# Side-chain replacements in a minibinder against heme oxygenase

The target was heme oxygenase from Cytophagales: MTVSAGSADVLTRLRQETRPYHDALEANEFNQQLKAGTPTEAAAARFLAKLYGFVVPFEAQLRAHAEEFGPEWELTRRYRASLLHQDLPAAATLPLAPNLPPLHTRAQLLGAMYVLEGSTLGGQVISRQLAKAGIAARAYFSGHAEQTGPLWKSFVGLLAEAATPATTDEIVASAILTFQRLHAWIEQA

The starting minibinder was: SQARKNALSALEDIFDTIAMLVEEGDENKAAQFMAYAAELEKKIKKGEDSKEFIAKVRREKRKLQ

Here is the predicted structure of the unmutated complex.
Amino acid sequence: MTVSAGSADVLTRLRQETRPYHDALEANEFNQQLKAGTPTEAAAARFLAKLYGFVVPFEAQLRAHAEEFGPEWELTRRYRASLLHQDLPAAATLPLAPNLPPLHTRAQLLGAMYVLEGSTLGGQVISRQLAKAGIAARAYFSGHAEQTGPLWKSFVGLLAEAATPATTDEIVASAILTFQRLHAWIEQA
Amino acid sequence: SQARKNALSALEDIFDTIAMLVEEGDENKAAQFMAYAAELEKKIKKGEDSKEFIAKVRREKRKLQ
């Protein structure tokens, strides 16, 4: 991918400025079990239940703003809430996160999408670790499957083209806040 | 077979590399190695010779510095 200097600014800022919040999110109980090679069905289900509560209302907002995105964004290929229903048969009774980041502008949505689309890469690793442990609840983590790399590359290329000097601060701020709100939600008992 | 065992071992090495890149926050390189994993999985499924492809991936891994 060829990127202009302005486009590289948004992606560079996203990677650098979200890093502490990404690292903080990874300190959760489930990720610690994964690193130790001892994931459990109970921890996976608890973590997926939290993801359900965040992903479902996020995707509702993305759908509500779908007309603000052209077909090149491939939004219909990015939705994953149905995979959480596959992993969690009683998901419809699960609580939804009350404090999503603001998702009213295209820039805010792009920042949140950076977090959630970026998580698909780590999801592939988690899916493989769960399979080795004999844990069946891995549809969500398998996400885009073999399309994960291509969909991520397409997303960041489009993001770099869409970002302007006027919107870059808002995109980065939204990504940071998305990590923070997801982290707070996952840590809530 | 030994060739299949070697390919499965190489696939594990690719996923270890992806995990490292994700932890470092290098999602672009992680996506690149995810594409390598997908291609190797395809070759394993089809029974295709994967020796040269594995060598290519190992060269790319050595550039991670």

All structures, and the effect of every replacement, were predicted computationally rather than measured.

## Round 1: Glu27 to Phe

Changing Glu27 to Phe, in the binder's second helix, gave a far better predicted binder. Glutamate had rested against the target's Leu121 and Trp152. The ring kept both and also reached His22, Tyr114 and Gly118, suggesting that this largely nonpolar pocket suited an aromatic group better than a charge. Although binder Glu23 lost a backbone hydrogen bond to target Arg19, this design became the incumbent.

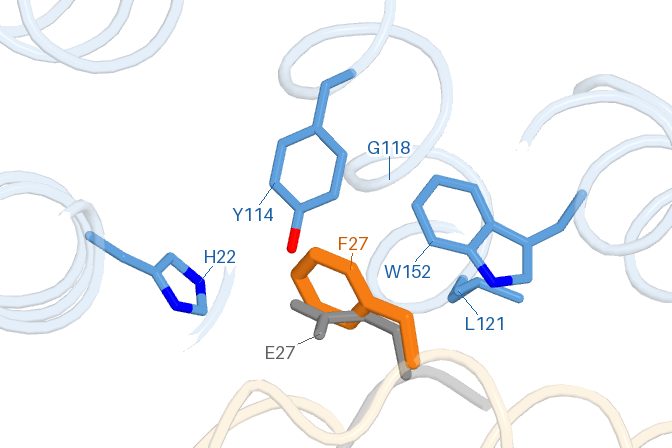
Glu27 (gray) to Phe (orange), with target His22, Tyr114, Gly118, Leu121 and Trp152 in blue. The close-ups each come from a single predicted structure, whose polar contacts are dashed; the text goes by what most predictions agree on, which may be fewer bonds.

## Round 2: Val22 to Gln

Val22 to Gln, in the first helix, made a far poorer predicted binder than the incumbent. Glutamine retained valine's contacts with target Leu121 and Gly122 and added a hydrogen bond to the Gly118 backbone. That bond probably could not repay the cost of taking an amide out of water.

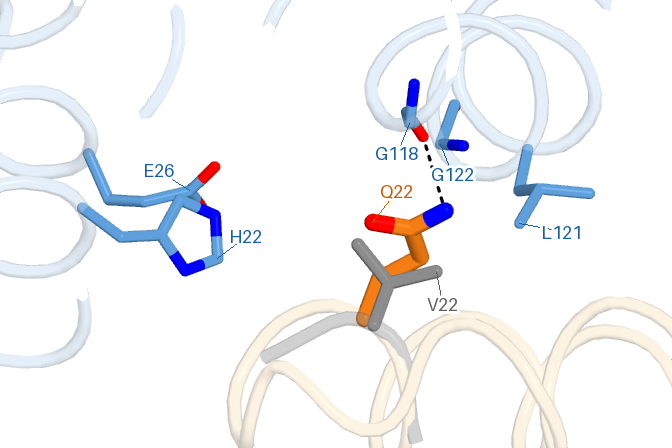
Val22 to Gln, beside target Gly118, Leu121 and Gly122.

## Round 3: Phe15 to Tyr

With Phe15 to Tyr, predicted binding was about the same, so phenylalanine stayed. Both rings lay against target Arg128 from the first helix. Tyrosine lost the contact with target Val125, apparently at little cost.

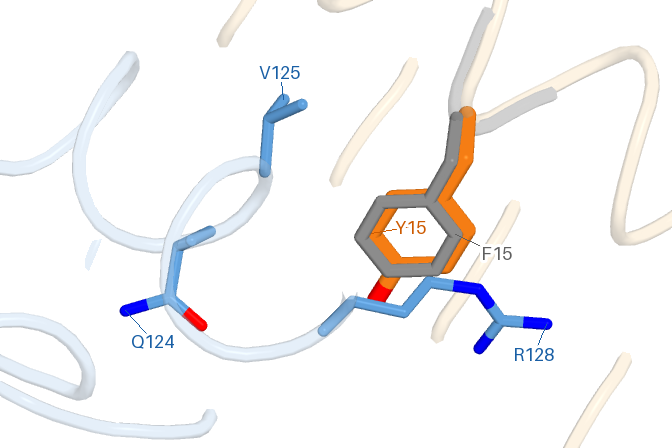
Phe15 to Tyr, with target Gln124, Val125 and Arg128.

## Round 4: Gly25 to Trp

The loop replacement Gly25 to Trp produced a poorer predicted binder. Glycine had only grazed target Arg15, whereas tryptophan contacted Arg15, Arg19, His22 and Phe179 and hydrogen-bonded to Arg15 and Thr18. However, binder Phe27 lost target His22 and Tyr114, and binder Glu23 traded its salt bridge with target Lys35 for a backbone bond to Arg19. Disturbing the aromatic pocket may have outweighed the gains.

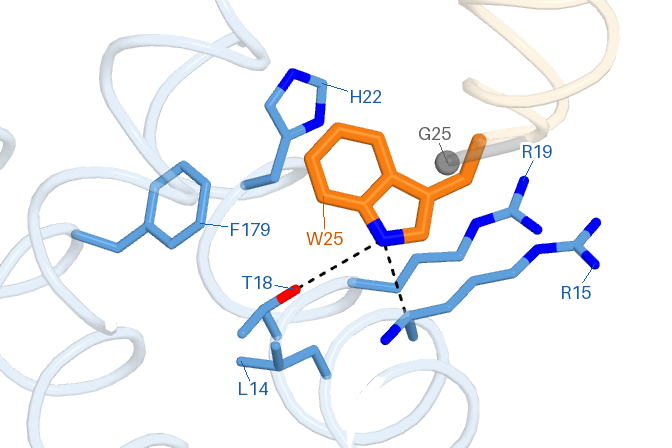
Gly25 to Trp, among target Arg15, Thr18, Arg19, His22 and Phe179.

## Round 5: Met34 to Tyr

Met34 to Tyr, in the second helix, yielded a poorer predicted binder. Methionine had touched target Leu121, Gln124 and Thr148. Tyrosine gave up Leu121 while hydrogen-bonding to Gln124 and the Ala145 backbone. Its rigid ring may have been too bulky for a close fit.

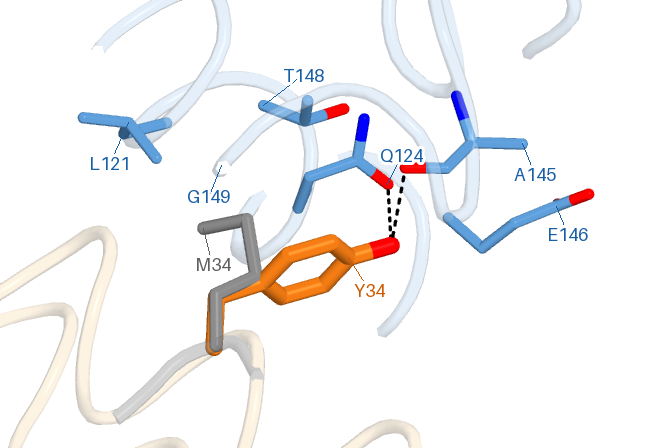
Met34 to Tyr, near target Leu121, Gln124, Ala145 and Thr148.

## Round 6: Phe27 to Ser

A far poorer predicted binder resulted from Phe27 to Ser. Serine hydrogen-bonded to target Trp152 but left the rest of the pocket unfilled, the likely cause. The salt bridges from binder Glu23 and Asp26 to target Lys35 and Arg15 also disappeared.

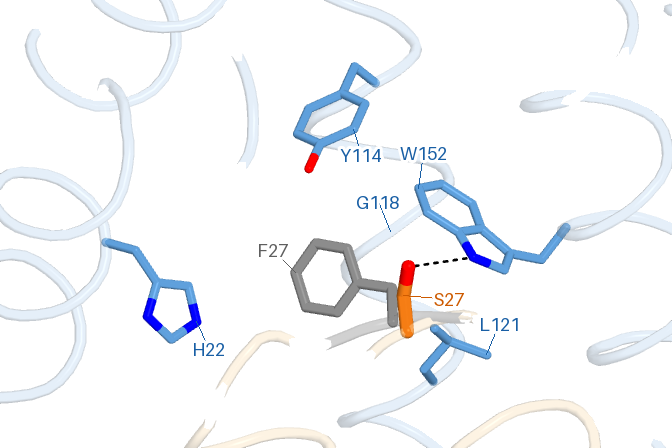
Phe27 to Ser, with target His22, Tyr114, Gly118, Leu121 and Trp152.

## Round 7: Asp26 to Thr

Changing Asp26 to Thr in the loop left a poorer predicted binder. Threonine still touched target Arg15 but, being neutral, could not keep aspartate's salt bridge. Binder Phe27 also lost target His22, and binder Glu23 approached the like-charged target Glu26, so the missing bridge may not have been the only cost.

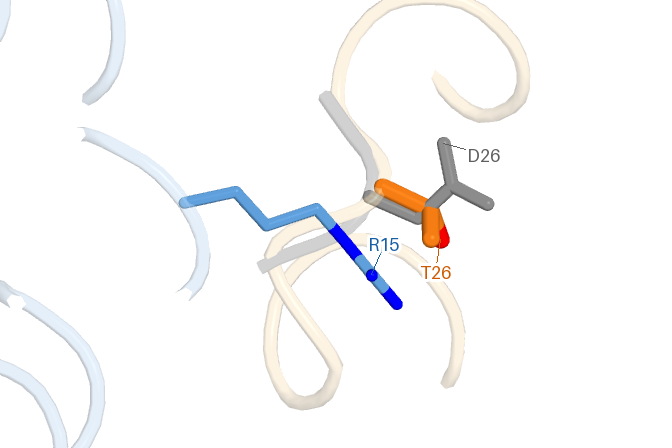
Asp26 to Thr, beside target Arg15.

## Round 8: Leu11 to Trp

Leu11 to Trp, in the first helix, gave a poorer predicted binder. The larger side chain found no partner beyond target Arg128, which leucine already touched. Neighboring binder Glu12 lost its salt bridge to target Lys132, possibly explaining the decline.

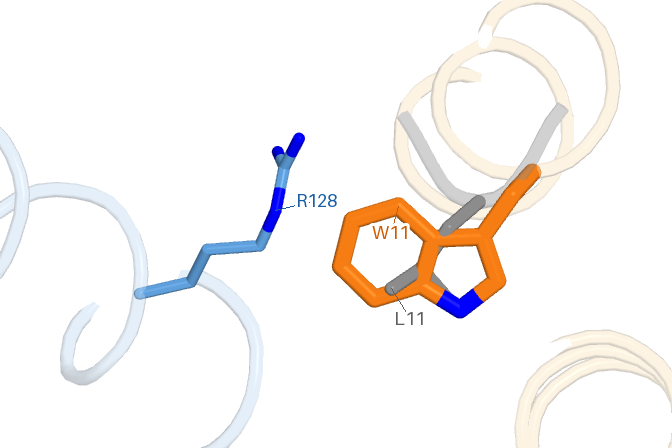
Leu11 to Trp, beside target Arg128.

## Round 9: Val22 to Ala

The variant carrying Val22 to Ala was a poorer predicted binder. Where valine had sat against target Leu121 and Gly122, alanine only brushed them and His22. Together with the glutamine result, this suggested that the position needed both nonpolar character and enough bulk.

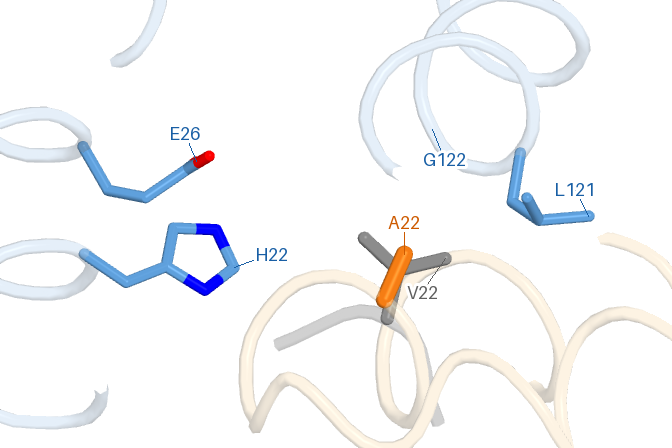
Val22 to Ala, near target His22, Leu121 and Gly122.

## Round 10: Phe27 to Ile

Phe27 to Ile made a far poorer predicted binder. Isoleucine held on to target Leu121 and Trp152 but missed His22, Tyr114 and Gly118. Hydrophobicity alone seemed insufficient without the reach and flat shape of the ring.

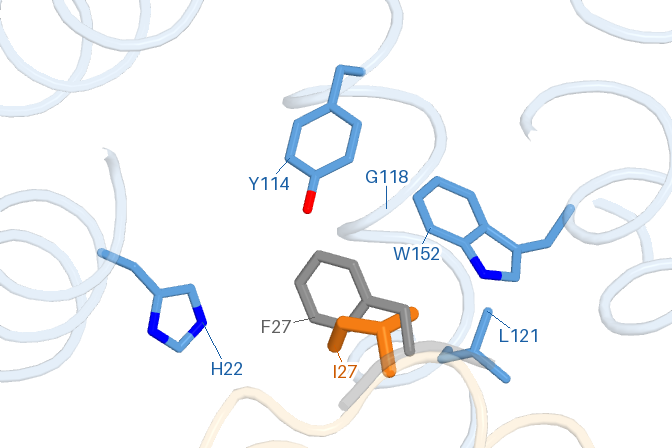
Phe27 to Ile, with target His22, Tyr114, Gly118, Leu121 and Trp152.

## Round 11: Ile18 to Arg

With Ile18 to Arg, in the first helix, the design became a far poorer predicted binder. Isoleucine had leaned on target Val125. The new complex could not be modelled reliably, so arginine's contacts were unknown, though a charge would plausibly suit that nonpolar spot badly.

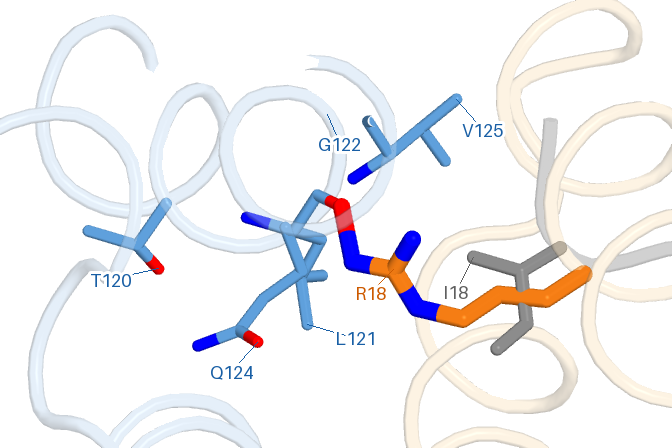
Ile18 to Arg, with target Leu121, Gln124 and Val125.

## Round 12: Leu11 to Asp

Leu11 to Asp gave a comparable predicted binder and was not kept. A salt bridge to target Arg128 replaced leucine's packing against it. Arginine offers both a nonpolar stem and a charged tip, and engaging either seemed to serve here.

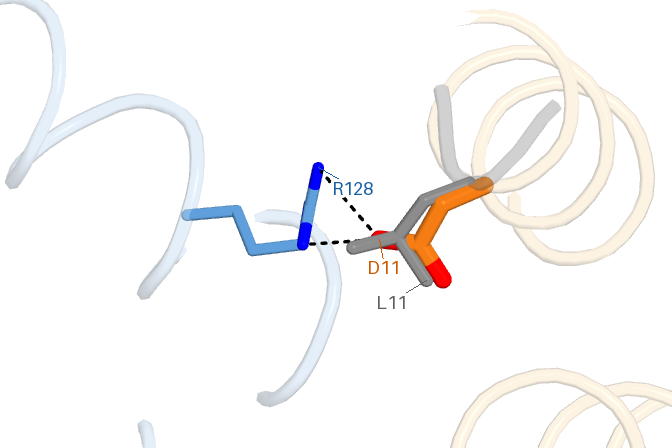
Leu11 to Asp, beside target Arg128.

## Round 13: Met34 to Val

Met34 to Val produced a far better predicted binder. Valine touched the same target residues as methionine, Leu121, Gln124 and Thr148, so its own contacts did not explain the gain. Elsewhere, binder Phe15 and Ala30 reached target Gln124 and Leu121, and binder Glu23 regained its backbone bond to Arg19. A compact side chain may have let the helices settle closer. Val34 joined Phe27 in the incumbent.

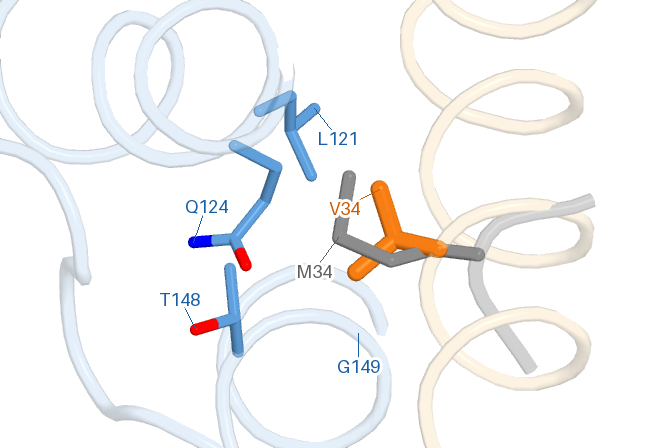
Met34 to Val, near target Leu121, Gln124 and Thr148.

## Round 14: Asp26 to Phe

Predicted binding was essentially unchanged by Asp26 to Phe, and aspartate remained. Both loop residues rested on target Arg15. In this incumbent's model, aspartate made no salt bridge there, perhaps leaving less to lose than in the threonine round.

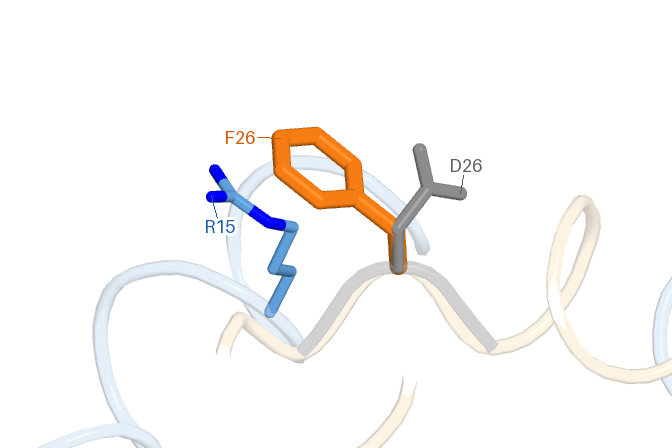
Asp26 to Phe, beside target Arg15.

## Round 15: Glu24 to Tyr

Glu24 to Tyr, at the end of the first helix, made neither a better nor a poorer predicted binder and was set aside. Backbone hydrogen bonds to target Arg15 and Arg19 gave way to glancing contact, suggesting that those bonds contributed little.

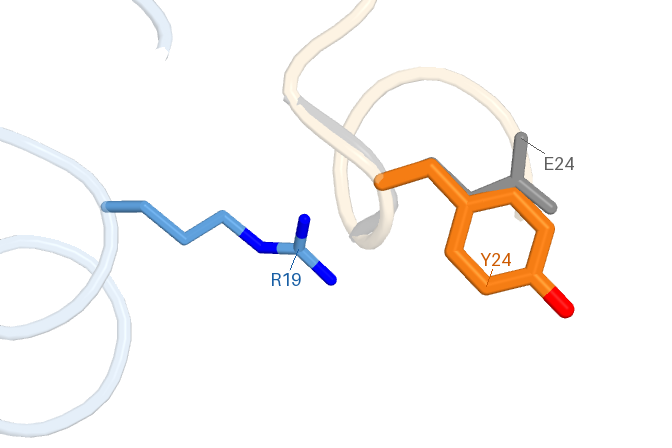
Glu24 to Tyr, beside target Arg19.

## Round 16: Ile18 to Val

Ile18 to Val left predicted binding about level, so the incumbent stood. Though one carbon smaller, valine preserved the nonpolar contact with target Val125, which seemed to be enough.

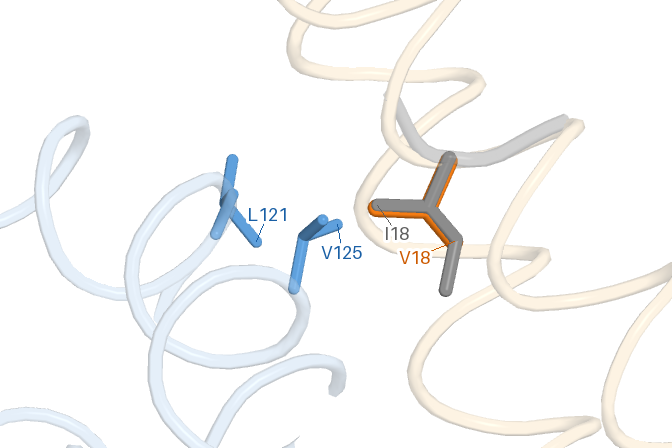
Ile18 to Val, near target Leu121 and Val125.

## Round 17: Ala35 to Glu

Ala35 to Glu, in the second helix, gave a better predicted binder and was kept. Alanine had made no consistent contact. Glutamate extended to target Gly149, Pro150 and Lys153, forming a salt bridge with the lysine. Added reach and complementary charge probably outweighed the loss of binder Glu23's backbone bond to target Arg19 and binder Val34's contact with target Leu121.

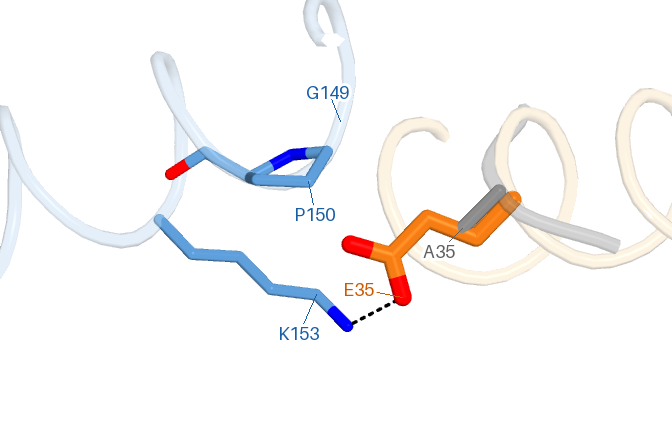
Ala35 to Glu, with target Gly149, Pro150 and Lys153.

## The design carrying Phe27, Val34 and Glu35

The best design combined Glu27 to Phe, Met34 to Val and Ala35 to Glu. It was a far better predicted binder than the start, with a confidently modelled interface.

Its sequence was: SQARKNALSALEDIFDTIAMLVEEGDFNKAAQFVEYAAELEKKIKKGEDSKEFIAKVRREKRKLQ

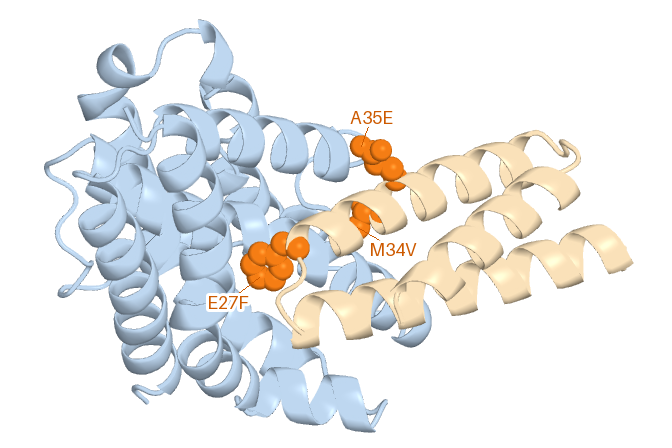
The final complex, with the target pale blue, the binder pale orange and the side chains that differ from the start as orange spheres.

## What this target wants from a binder

The predictions favored a closely fitted nonpolar center. Binder position 27 did best with phenylalanine, which spanned the target pocket from Leu121 and Trp152 to His22 and Tyr114. Valine was preferred at position 22, against target Leu121 and Gly122, and at position 34, against Gln124 and Thr148. Position 18 accepted either isoleucine or valine against target Val125.

Around that center, the models favored glutamate at 35, facing target Lys153, and aspartate over threonine at 26, facing target Arg15. Binder positions 11, 15, 24 and 26 each tolerated a replacement without benefiting from it.

The predictions argued against polar or undersized side chains at 22 and 27, arginine at 18, and large rings at 11, 25 and 34. Extra hydrogen bonds did not rescue replacements that appeared to spoil the fit of the nonpolar center.